Engineer: This site is a helical surface where arginines and lysines lie among alanines and isoleucines, so an antibody must accommodate charges while covering nonpolar patches. The target is a FrmR-family DNA-binding transcriptional regulator from Eubacteriales.

Target sequence: MGGLYMNEVHKHNHENTKAVINRLSRAIGHLESVKKMVEDGRDCSEVLIQIAAVKSAVNNIGKIILQDHINNCVVNAVETGDKKVIEDLNKAIEQFIK

Starting Fv: VH: EVQLVESGGGLVQPGGSLRLSCAASEFTSKYAEYSWVRQAPGKGLEWVSVINSRGDTSYADSVKGRFTISRDNSKNTLYLQMNSLRAEDTGVYYCARIDGSGRVYWGQGTLVTVSS VL: DIQMTQSPSSLSASVGDRVTITCQASQDIFKNLNWYQQKPGKAPKLLIFDASFLQTGVPSRFSASGSGTDFTFTISSLQPEDIATYYCHQDYSVVQTFGQGTRLEIK

Predicted complex (target, then binder):
């Protein structure tokens, strides 16, 4: 069953990567739209509302990436007994939430 | 404002094929995504497929392998090729566009009936 | 696929009432949850995106919150024009899904 297991893991990671890239593309597109609003002299309150939505979307993407990394680190640590993976995870978390 | 108009719906027998079109008044947004969403008579919304600006596609399990989403940017047109149609594919098919600002534009829908 | 379960399936309320609809995801979808309104014979209309952000032009009586698996949609003071079916929608996965819908009626 190694080949079947490997195929399922590969498919899952590929689809997760596509989802993250898609969310990033949406956030970039939204931010480009905000840039155009500023160039066009749109009201500052409207611009700030849109910036808030982009900020929230980027933070959400970060949480998704972090959750996937945590899951991979937990599996790796269980399989290998390597505590360094958990230490590296904790450092990444600290940088993200700063 | 973006306008979307679906066409190509109609009556078809089980096992048949149909190609839906969605003409957009503008199609060139760098970050726009296009979707097909269907609704069986008296039932809820069902997401069918999406194509993003990079050409990546995804499909609902119920249509995977039978339906193909595509786009022709030179004609400002989104397509849904539907093969091996089944009675449960009957419904109104909407095209939708989500642009970079998060606005969602919808077409009026086109009716597909799969019946003997 | 990620299953989205709405509650209730249908709801009757009076004008001016506070209306609450919930949506539960079968797995963590973070804030990747949208709310749509659909009136009979019409295309759906996006009301709220990314769990809590109100779409431009949508009245402020509509609001929503949540993250993870549990999401809430609220109409603070029901108006006659709010008669519709409401759907939650997840776009966390590349395979997207809608909830089964909540039909809202005025008493």
């Amino acid at each position: 069953m190694g080949g079947l297991y490997m195929n399922e893991v590969h498919k899952h990671n590929h689809e997760n990567t596509k989802a993250v890239i898609n969310r990033l593309s949406r956030a970039i597109g939204h931010l480009e739209s905000v840039k155009k609003m500023v160039e066009d002299g749109r009201d500052c309150s409207e611009v700030l509302i849109q910036i808030a939505a982009v900020k929230s979307a980027v933070n959400n993407i970060g949480k998704i990436i972090l959750q996937d990394h945590i899951n991979n680190c937990v599996v790796n640590a269980v399989e290998t007994g390597d505590k360094k993976v958990i230490e590296d995870l904790n450092k990444a978390i600290e940088q993200f939430i700063k | 404002e973006v306008q979307l108009v679906e066409s190509g719906g109609g009556l078809v027998q089980p096992g048949g094929s149909l190609r839906l079109s969605c003409a957009a008044s503008e199609f060139t947004s760098k970050y726009a995504e296009y979707s097909w969403v269907r609704q069986a008579p008296g039932k809820g919304l069902e997401w069918v497929s999406v194509i993003n600006s990079r050409g990546d596609t995804s499909y609902a399990d119920s249509v995977k392998g039978r339906f193909t989403i595509s786009r022709d940017n030179s004609k400002n047109t989104l397509y849904l090729q539907m093969n091996s149609l089944r009675a449960e594919d009957t419904g109104v098919y909407y095209c939708a566009r989500i642009d970079g600002s998060g606005r969602v534009y919808w077409g009026q829908g086109t009716l597909v009936t799969v019946s003997s | 696929d990620i299953q989205m379960t709405q509650s209730p399936s249908s709801l009757s309320a009076s004008v001016g009432d506070r209306v609450t609809i919930t949506c539960q995801a079968s797995q963590d979808i973070f804030k990747n949850l949208n709310w749509y309104q659909q009136k009979p014979g019409k295309a759906p209309k996006l009301l709220i995106f990314d769990a809590s952000f109100l779409q431009t032009g949508v009245p402020s009586r509509f609001s929503a919150s949540g993250s993870g698996t549990d999401f809430t949609f609220t109409i603070s003071s029901l108006q006659p024009e709010d008669i519709a079916t409401y759907y939650c929608h997840q776009d966390y996965s590349v395979v997207q899904t809608f909830g089964q819908g909540t039909r809202l009626e005025i008493k």

Analyst: All structures and binding changes here are a model's predictions, not measurements. Numbering is sequential along each chain; binder residues carry VH or VL, and the rest are the target's. The template is the best design so far.

Engineer: Are VH G100N, VH S101L and VL F30Y likely to hurt the interaction? In CDR-H3, VH Gly100 shares a backbone hydrogen bond with His30, and VH Ser101 grazes His30 and Ser33. In CDR-L1, VL Phe30 rests on Lys63, Ile64 and Gln67.

Analyst: Yes, they likely hurt it badly. No reliable pose emerges, so the cause is unclear.

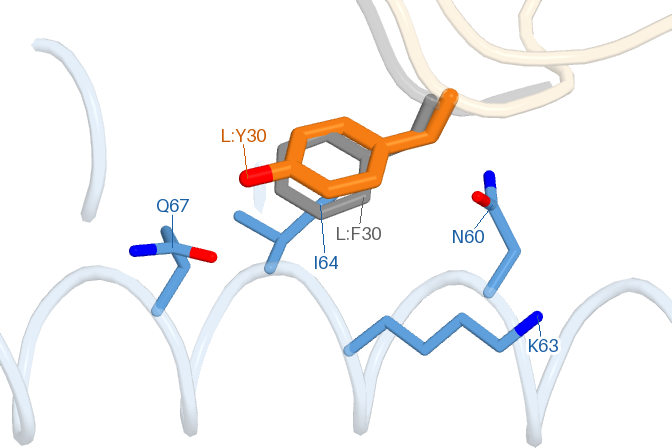
VL F30Y near Asn60, Lys63, Ile64 and Gln67, with the old side chain gray, the new orange and target residues blue. In every panel, a dashed line is a polar contact in that particular model; the text follows the consensus of the predictions, so the two can differ.

Engineer: What is your verdict on VH G100S, VL F30L and VL V94F? The first two revisit those positions; VL Val94 brushes Ala19.

Analyst: A predicted hindrance, again without a dependable pose. Glycine permits tight approaches that a side chain may obstruct, but that is only one possibility.

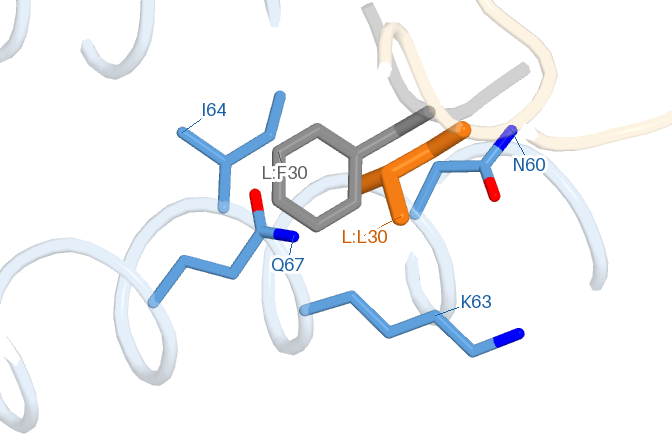
VL F30L beside Asn60, Lys63, Ile64 and Gln67.

Engineer: Do VH Y31F, VL F30A and VL N32Y make a stronger or weaker binder? VH Tyr31 covers Ser25, Ile28, Gly29 and Glu32, while VL Asn32 hydrogen-bonds to Arg23 and Asn60.

Analyst: A weaker one, as modelled. VL Tyr32 meets Arg23, Asn60 and Ile64 and bonds to Ile61's backbone, but VH Phe31 loses Ser25, and VL Ala30 makes no lasting contact. A methyl probably cannot replace the ring's surface.

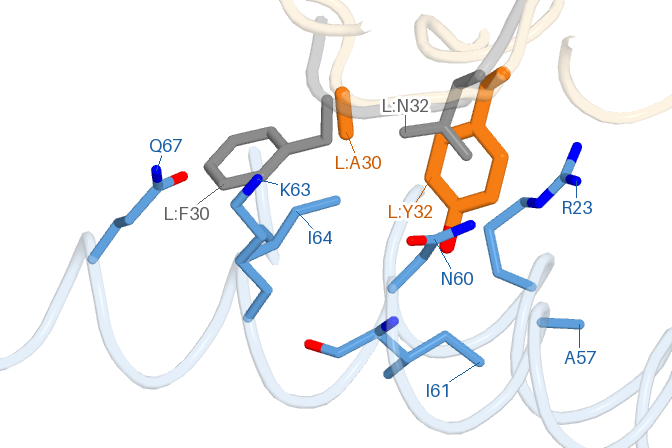
VL N32Y and F30A around Arg23, Asn60, Ile61 and Ile64.

Engineer: Do VH G100Q, VL F30D and VL Y92R cost us binding? Like VL Phe30, VL Tyr92 leans on Ile64.

Analyst: Yes, a large loss is predicted, with no trustworthy pose. Replacing both rings with charges plausibly suits Ile64's hydrocarbon poorly.

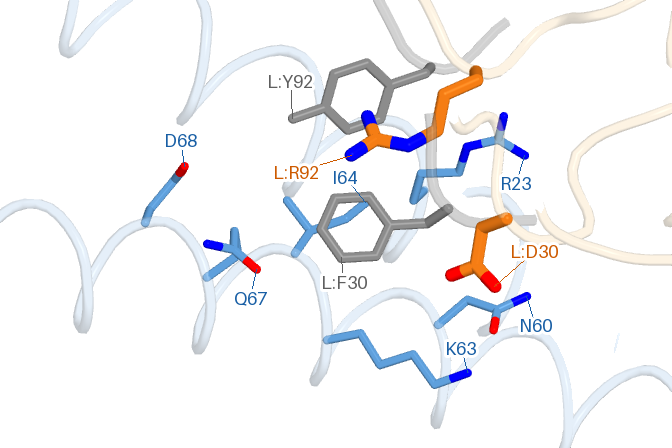
VL F30D and Y92R near Arg23, Lys63, Ile64 and Gln67.

Engineer: Do VH T28F, I98Y and S101P weaken or strengthen association? Neither VH Thr28 nor VH Ile98 has a steady contact.

Analyst: They weaken it in the model. VH Tyr98 reaches Arg26, VH Pro101 skims His30 and Ala53, and VH Phe28 stays unengaged. The pose shifts, and VH Tyr31 loses Ile28 and Gly29, which may outweigh the gains.

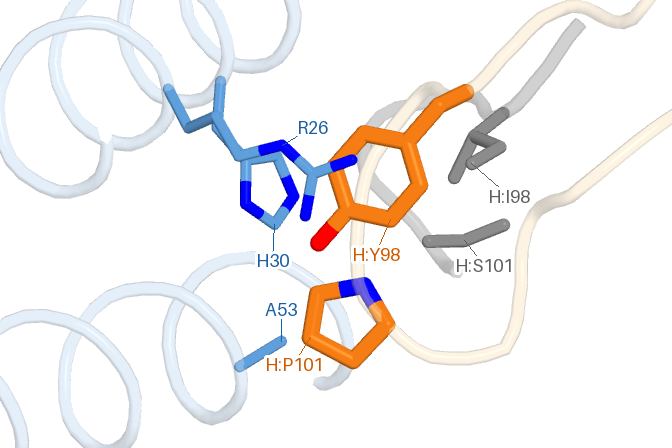
VH S101P and I98Y near Arg26, His30 and Ala53, with the old binder laid onto the new pose.

Engineer: Do VH E33L, VH S101L and VL Y92F enhance affinity? VH Glu33 forms a salt bridge with Arg26 and a hydrogen bond with Asn22.

Analyst: Yes, predicted affinity is greatly enhanced, and this becomes the template. VH Leu101 nestles among Arg26, Ala27, His30, Ala53, Val54 and Ala57, with a backbone bond to His30. VH Leu33 lies against Asn22 and Arg26; VL Phe92 keeps Ile64 and adds packing and a backbone bond to Arg23. Filling a largely nonpolar hollow probably helps, though VH S101L also appears in the first variant, so its companions matter.

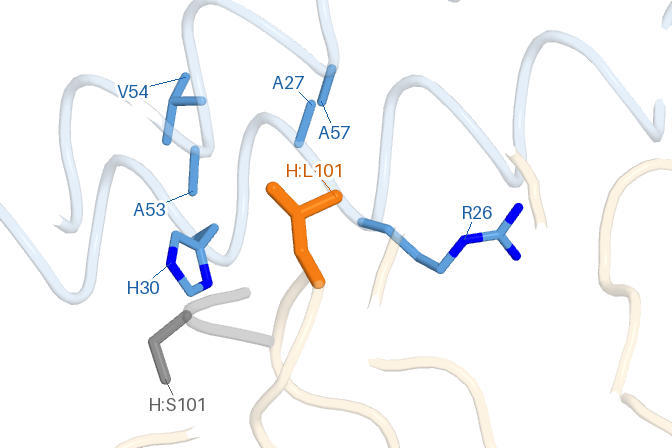
VH S101L among Arg26, Ala27, His30, Ala53, Val54 and Ala57, with the old binder laid onto the new pose.

Engineer: Would VH G100R, VL F49S and VL T56N hurt the interaction? VH Gly100 now grazes Arg26, Gly29 and His30, framework VL Phe49 covers Ala53, and VL Thr56 brushes Gln50.

Analyst: Yes, probably severely. No credible pose forms. Serine may leave Ala53 uncovered, and arginine may be unwelcome near Arg26.

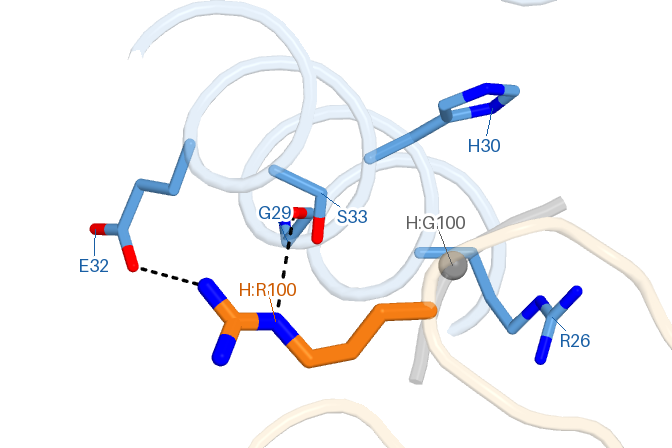
VH G100R near Arg26, Gly29 and His30.

Engineer: Are VH R54Y, VL D28I and VL F30H a help or a hindrance? VH Arg54 touches Ile21, VL Asp28 has no steady partner, and VL Phe30 still spans Lys63, Ile64 and Gln67.

Analyst: A hindrance, by prediction. VH Tyr54 keeps Ile21 and VL Ile28 stays unengaged. VL His30 trades the packing for one hydrogen bond to Gln67, probably a poor exchange where water competes.

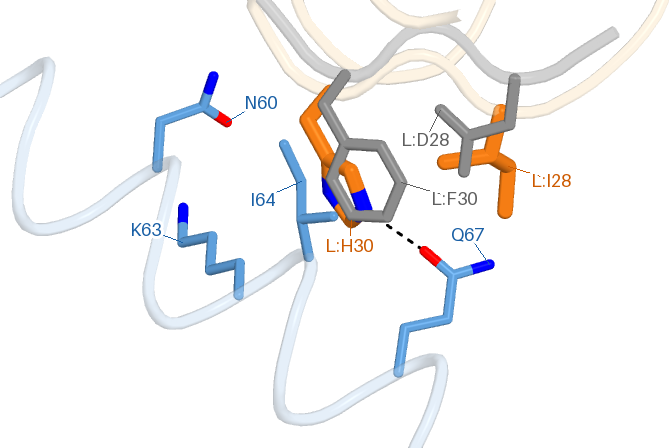
VL F30H and D28I, with Lys63, Ile64 and Gln67.

Engineer: Is the variant with VH D56L, S58V and G102V stronger or weaker? VH Asp56 lies against Lys18, VH Ser58 grazes it, and VH Gly102 brushes His30.

Analyst: It is expected to be much weaker, and has no reliable pose. Removing a negative charge beside Lys18 could contribute, as could crowding CDR-H3.

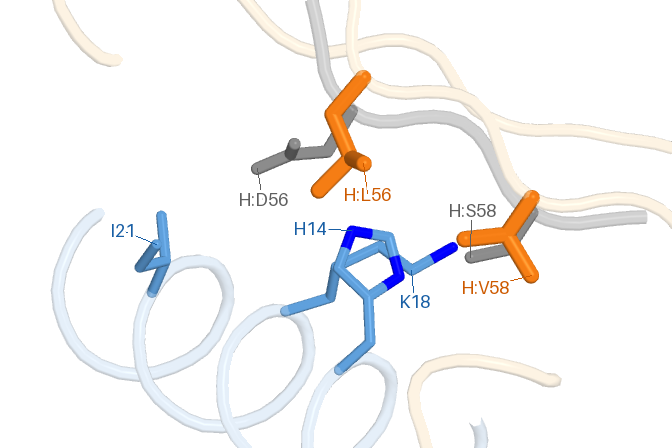
VH D56L and S58V near His14, Lys18 and Ile21, laid onto the earlier design's pose.

Engineer: Do VH Y31N, VH L101F and VL F53L cost anything? VH Tyr31 touches Ser25, Ile28 and Glu32, VH Leu101 fills its hollow, and VL Phe53 covers Ala52, Ala53 and Ser56.

Analyst: Yes, much predicted binding is lost. VH Phe101 gains Arg23 but no longer packs against His30, Ala53 or Val54. VH Asn31 loses Glu32, and VL Leu53 only skims its patch. Shape seemingly matters beyond hydrophobicity.

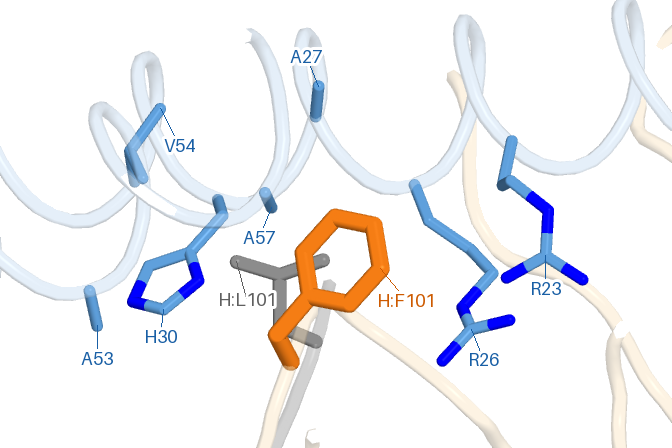
VH L101F among Arg23, Arg26, Ala27, His30, Ala53 and Ala57.

Engineer: How do VH R54M, VH T57E and VL K31T affect association? VH Arg54 meets Ile21, while the backbones of VH Thr57 and VL Lys31 bond to Lys18 and Asn60, respectively.

Analyst: They weaken the modelled association. Each position keeps its partner, with VL Thr31 hydrogen-bonding to Asn60. VH Leu101 loses Ala27, but the contacts offer no clear explanation.

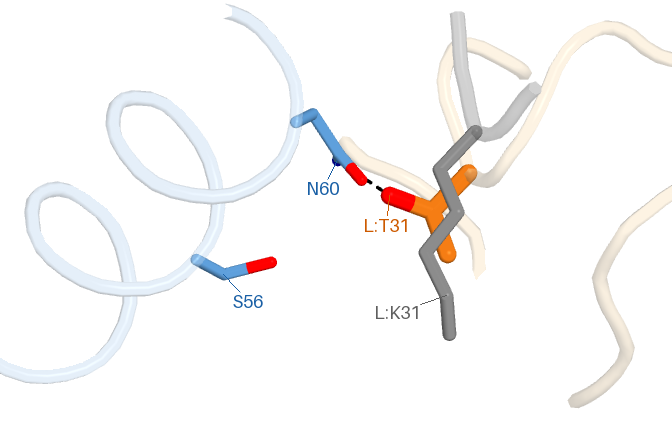
VL K31T beside Ser56 and Asn60.

Engineer: Do VH V50L, N52S and T57W enhance affinity? VH Val50 has no steady contact, VH Asn52 hydrogen-bonds to Asn22, and VH Thr57 holds Lys18.

Analyst: No, predicted affinity is diminished. VH Leu50 and VH Ser52 only graze Asn22; serine is probably too short to keep the bond. VH Trp57 retains just the backbone bond, and VH Asp56 loses Lys18.

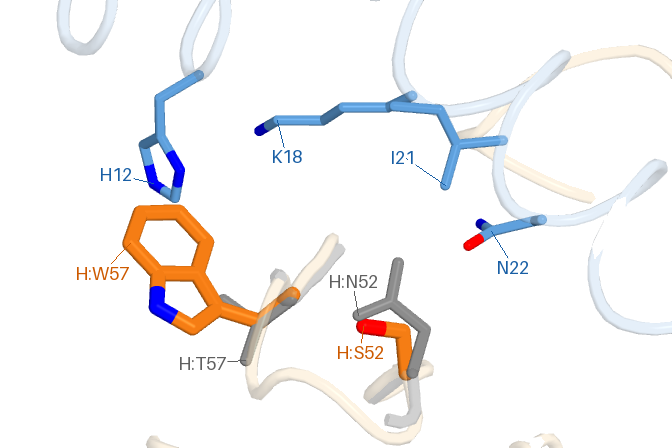
VH T57W and N52S near Lys18, Ile21 and Asn22.

Engineer: Are VH Y31D, VL F53L and VL F92L likely to hurt? The original rings cover the patches around Ile28, Ala53 and Ile64, respectively.

Analyst: Yes, likely a great deal, and no dependable pose remains. Three broad surfaces shrink at once, and the aspartate might repel Glu32.

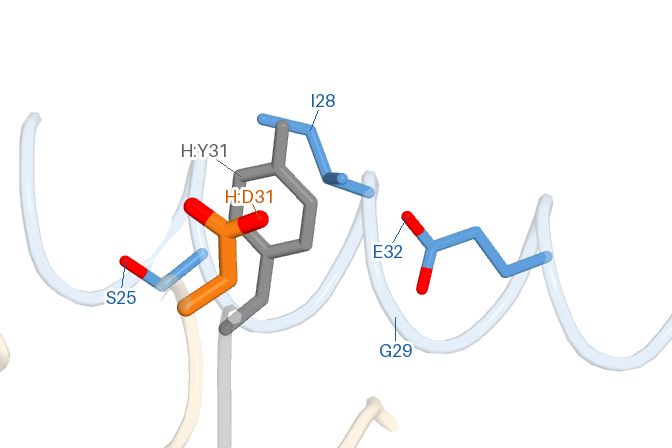
VH Y31D near Ser25, Ile28, Gly29 and Glu32.

Engineer: What is your verdict on VH I98Q, VH G102S and VL F53W? VH Ile98 now rests on Arg26, VH Gly102 brushes His30, and VL Phe53 covers Ala52, Ala53 and Ser56.

Analyst: A predicted help, and the new template. Both VH positions keep their contacts. VL Trp53 covers the same patch and adds a hydrogen bond to Ser56. Indole offers a flat face and a donor, a plausible advantage, though no variant isolates it.

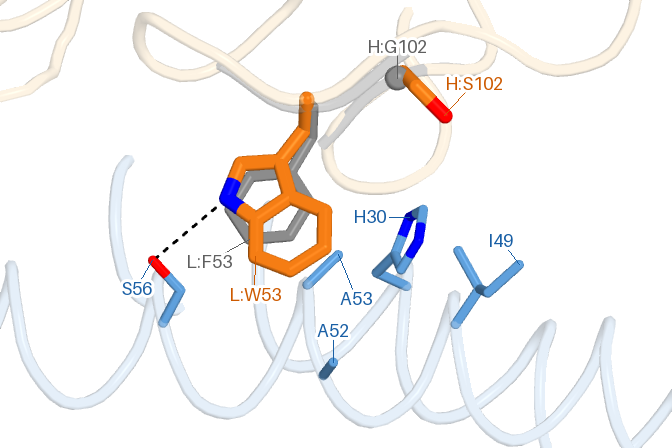
VL F53W and VH G102S, with His30, Ala52, Ala53 and Ser56.

Engineer: Do VH Y31N, VH G100R and VL F92W give a stronger or weaker binder? VH Tyr31 spans Ser25, Ile28, Gly29 and Glu32, VH Gly100 skims the same helix, and VL Phe92 holds Arg23 and Ile64.

Analyst: A weaker one in the prediction. VH Asn31 bonds to Ser25 but loses Gly29 and Glu32, while VL Trp92 keeps its contacts. VH Arg100 makes only glancing contact and may disturb the loop, since VH Leu101 loses Ala53 and its His30 bond.

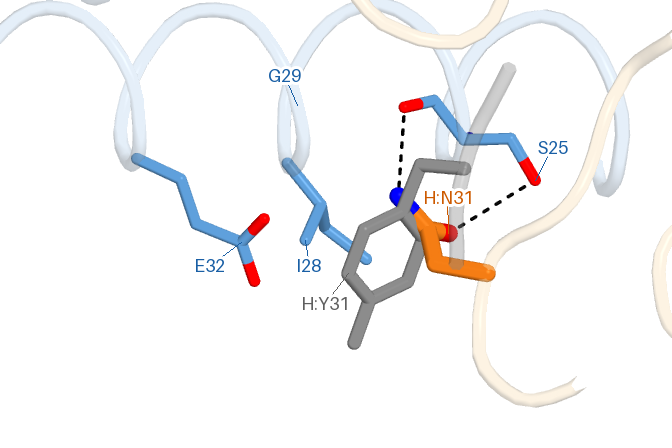
VH Y31N beside Ser25, Ile28, Gly29 and Glu32.

Engineer: Which design comes out best?

Analyst: The one carrying VH E33L, I98Q, S101L and G102S with VL F53W and Y92F. Its interface is confidently modelled, and its predicted binding far exceeds the starting design's.

Final sequence: VH: EVQLVESGGGLVQPGGSLRLSCAASEFTSKYALYSWVRQAPGKGLEWVSVINSRGDTSYADSVKGRFTISRDNSKNTLYLQMNSLRAEDTGVYYCARQDGLSRVYWGQGTLVTVSS VL: DIQMTQSPSSLSASVGDRVTITCQASQDIFKNLNWYQQKPGKAPKLLIFDASWLQTGVPSRFSASGSGTDFTFTISSLQPEDIATYYCHQDFSVVQTFGQGTRLEIK

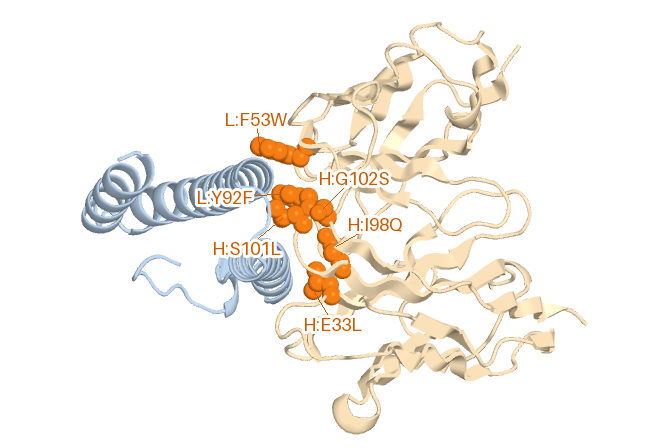
The final complex, with the target pale blue, the binder pale orange and side chains that differ from the start as orange spheres.

Engineer: What does this target want from a binder?

Analyst: The predictions favor leucine at VH 101, in the hollow bounded by Arg26, His30, Ala53 and Ala57, and rings around it: VH Tyr31 on Ile28, VL Phe30 and VL Phe92 on Ile64, and VL Phe49 and VL Trp53 on Ala53. Arg26 takes packing from VH Leu33 and VH Gln98 and a salt bridge from VL Asp91. Polar partners complete the interface, with VH Asn52 at Asn22, VH Asp56 at Lys18 and VL Asn32 at Asn60.

Since substitutions come in groups, individual effects remain inferences. Still, the predictions favor keeping VH Gly100 and VL Phe30, and avoiding a ring or proline at VH 101 and smaller or charged replacements for the contacting aromatics.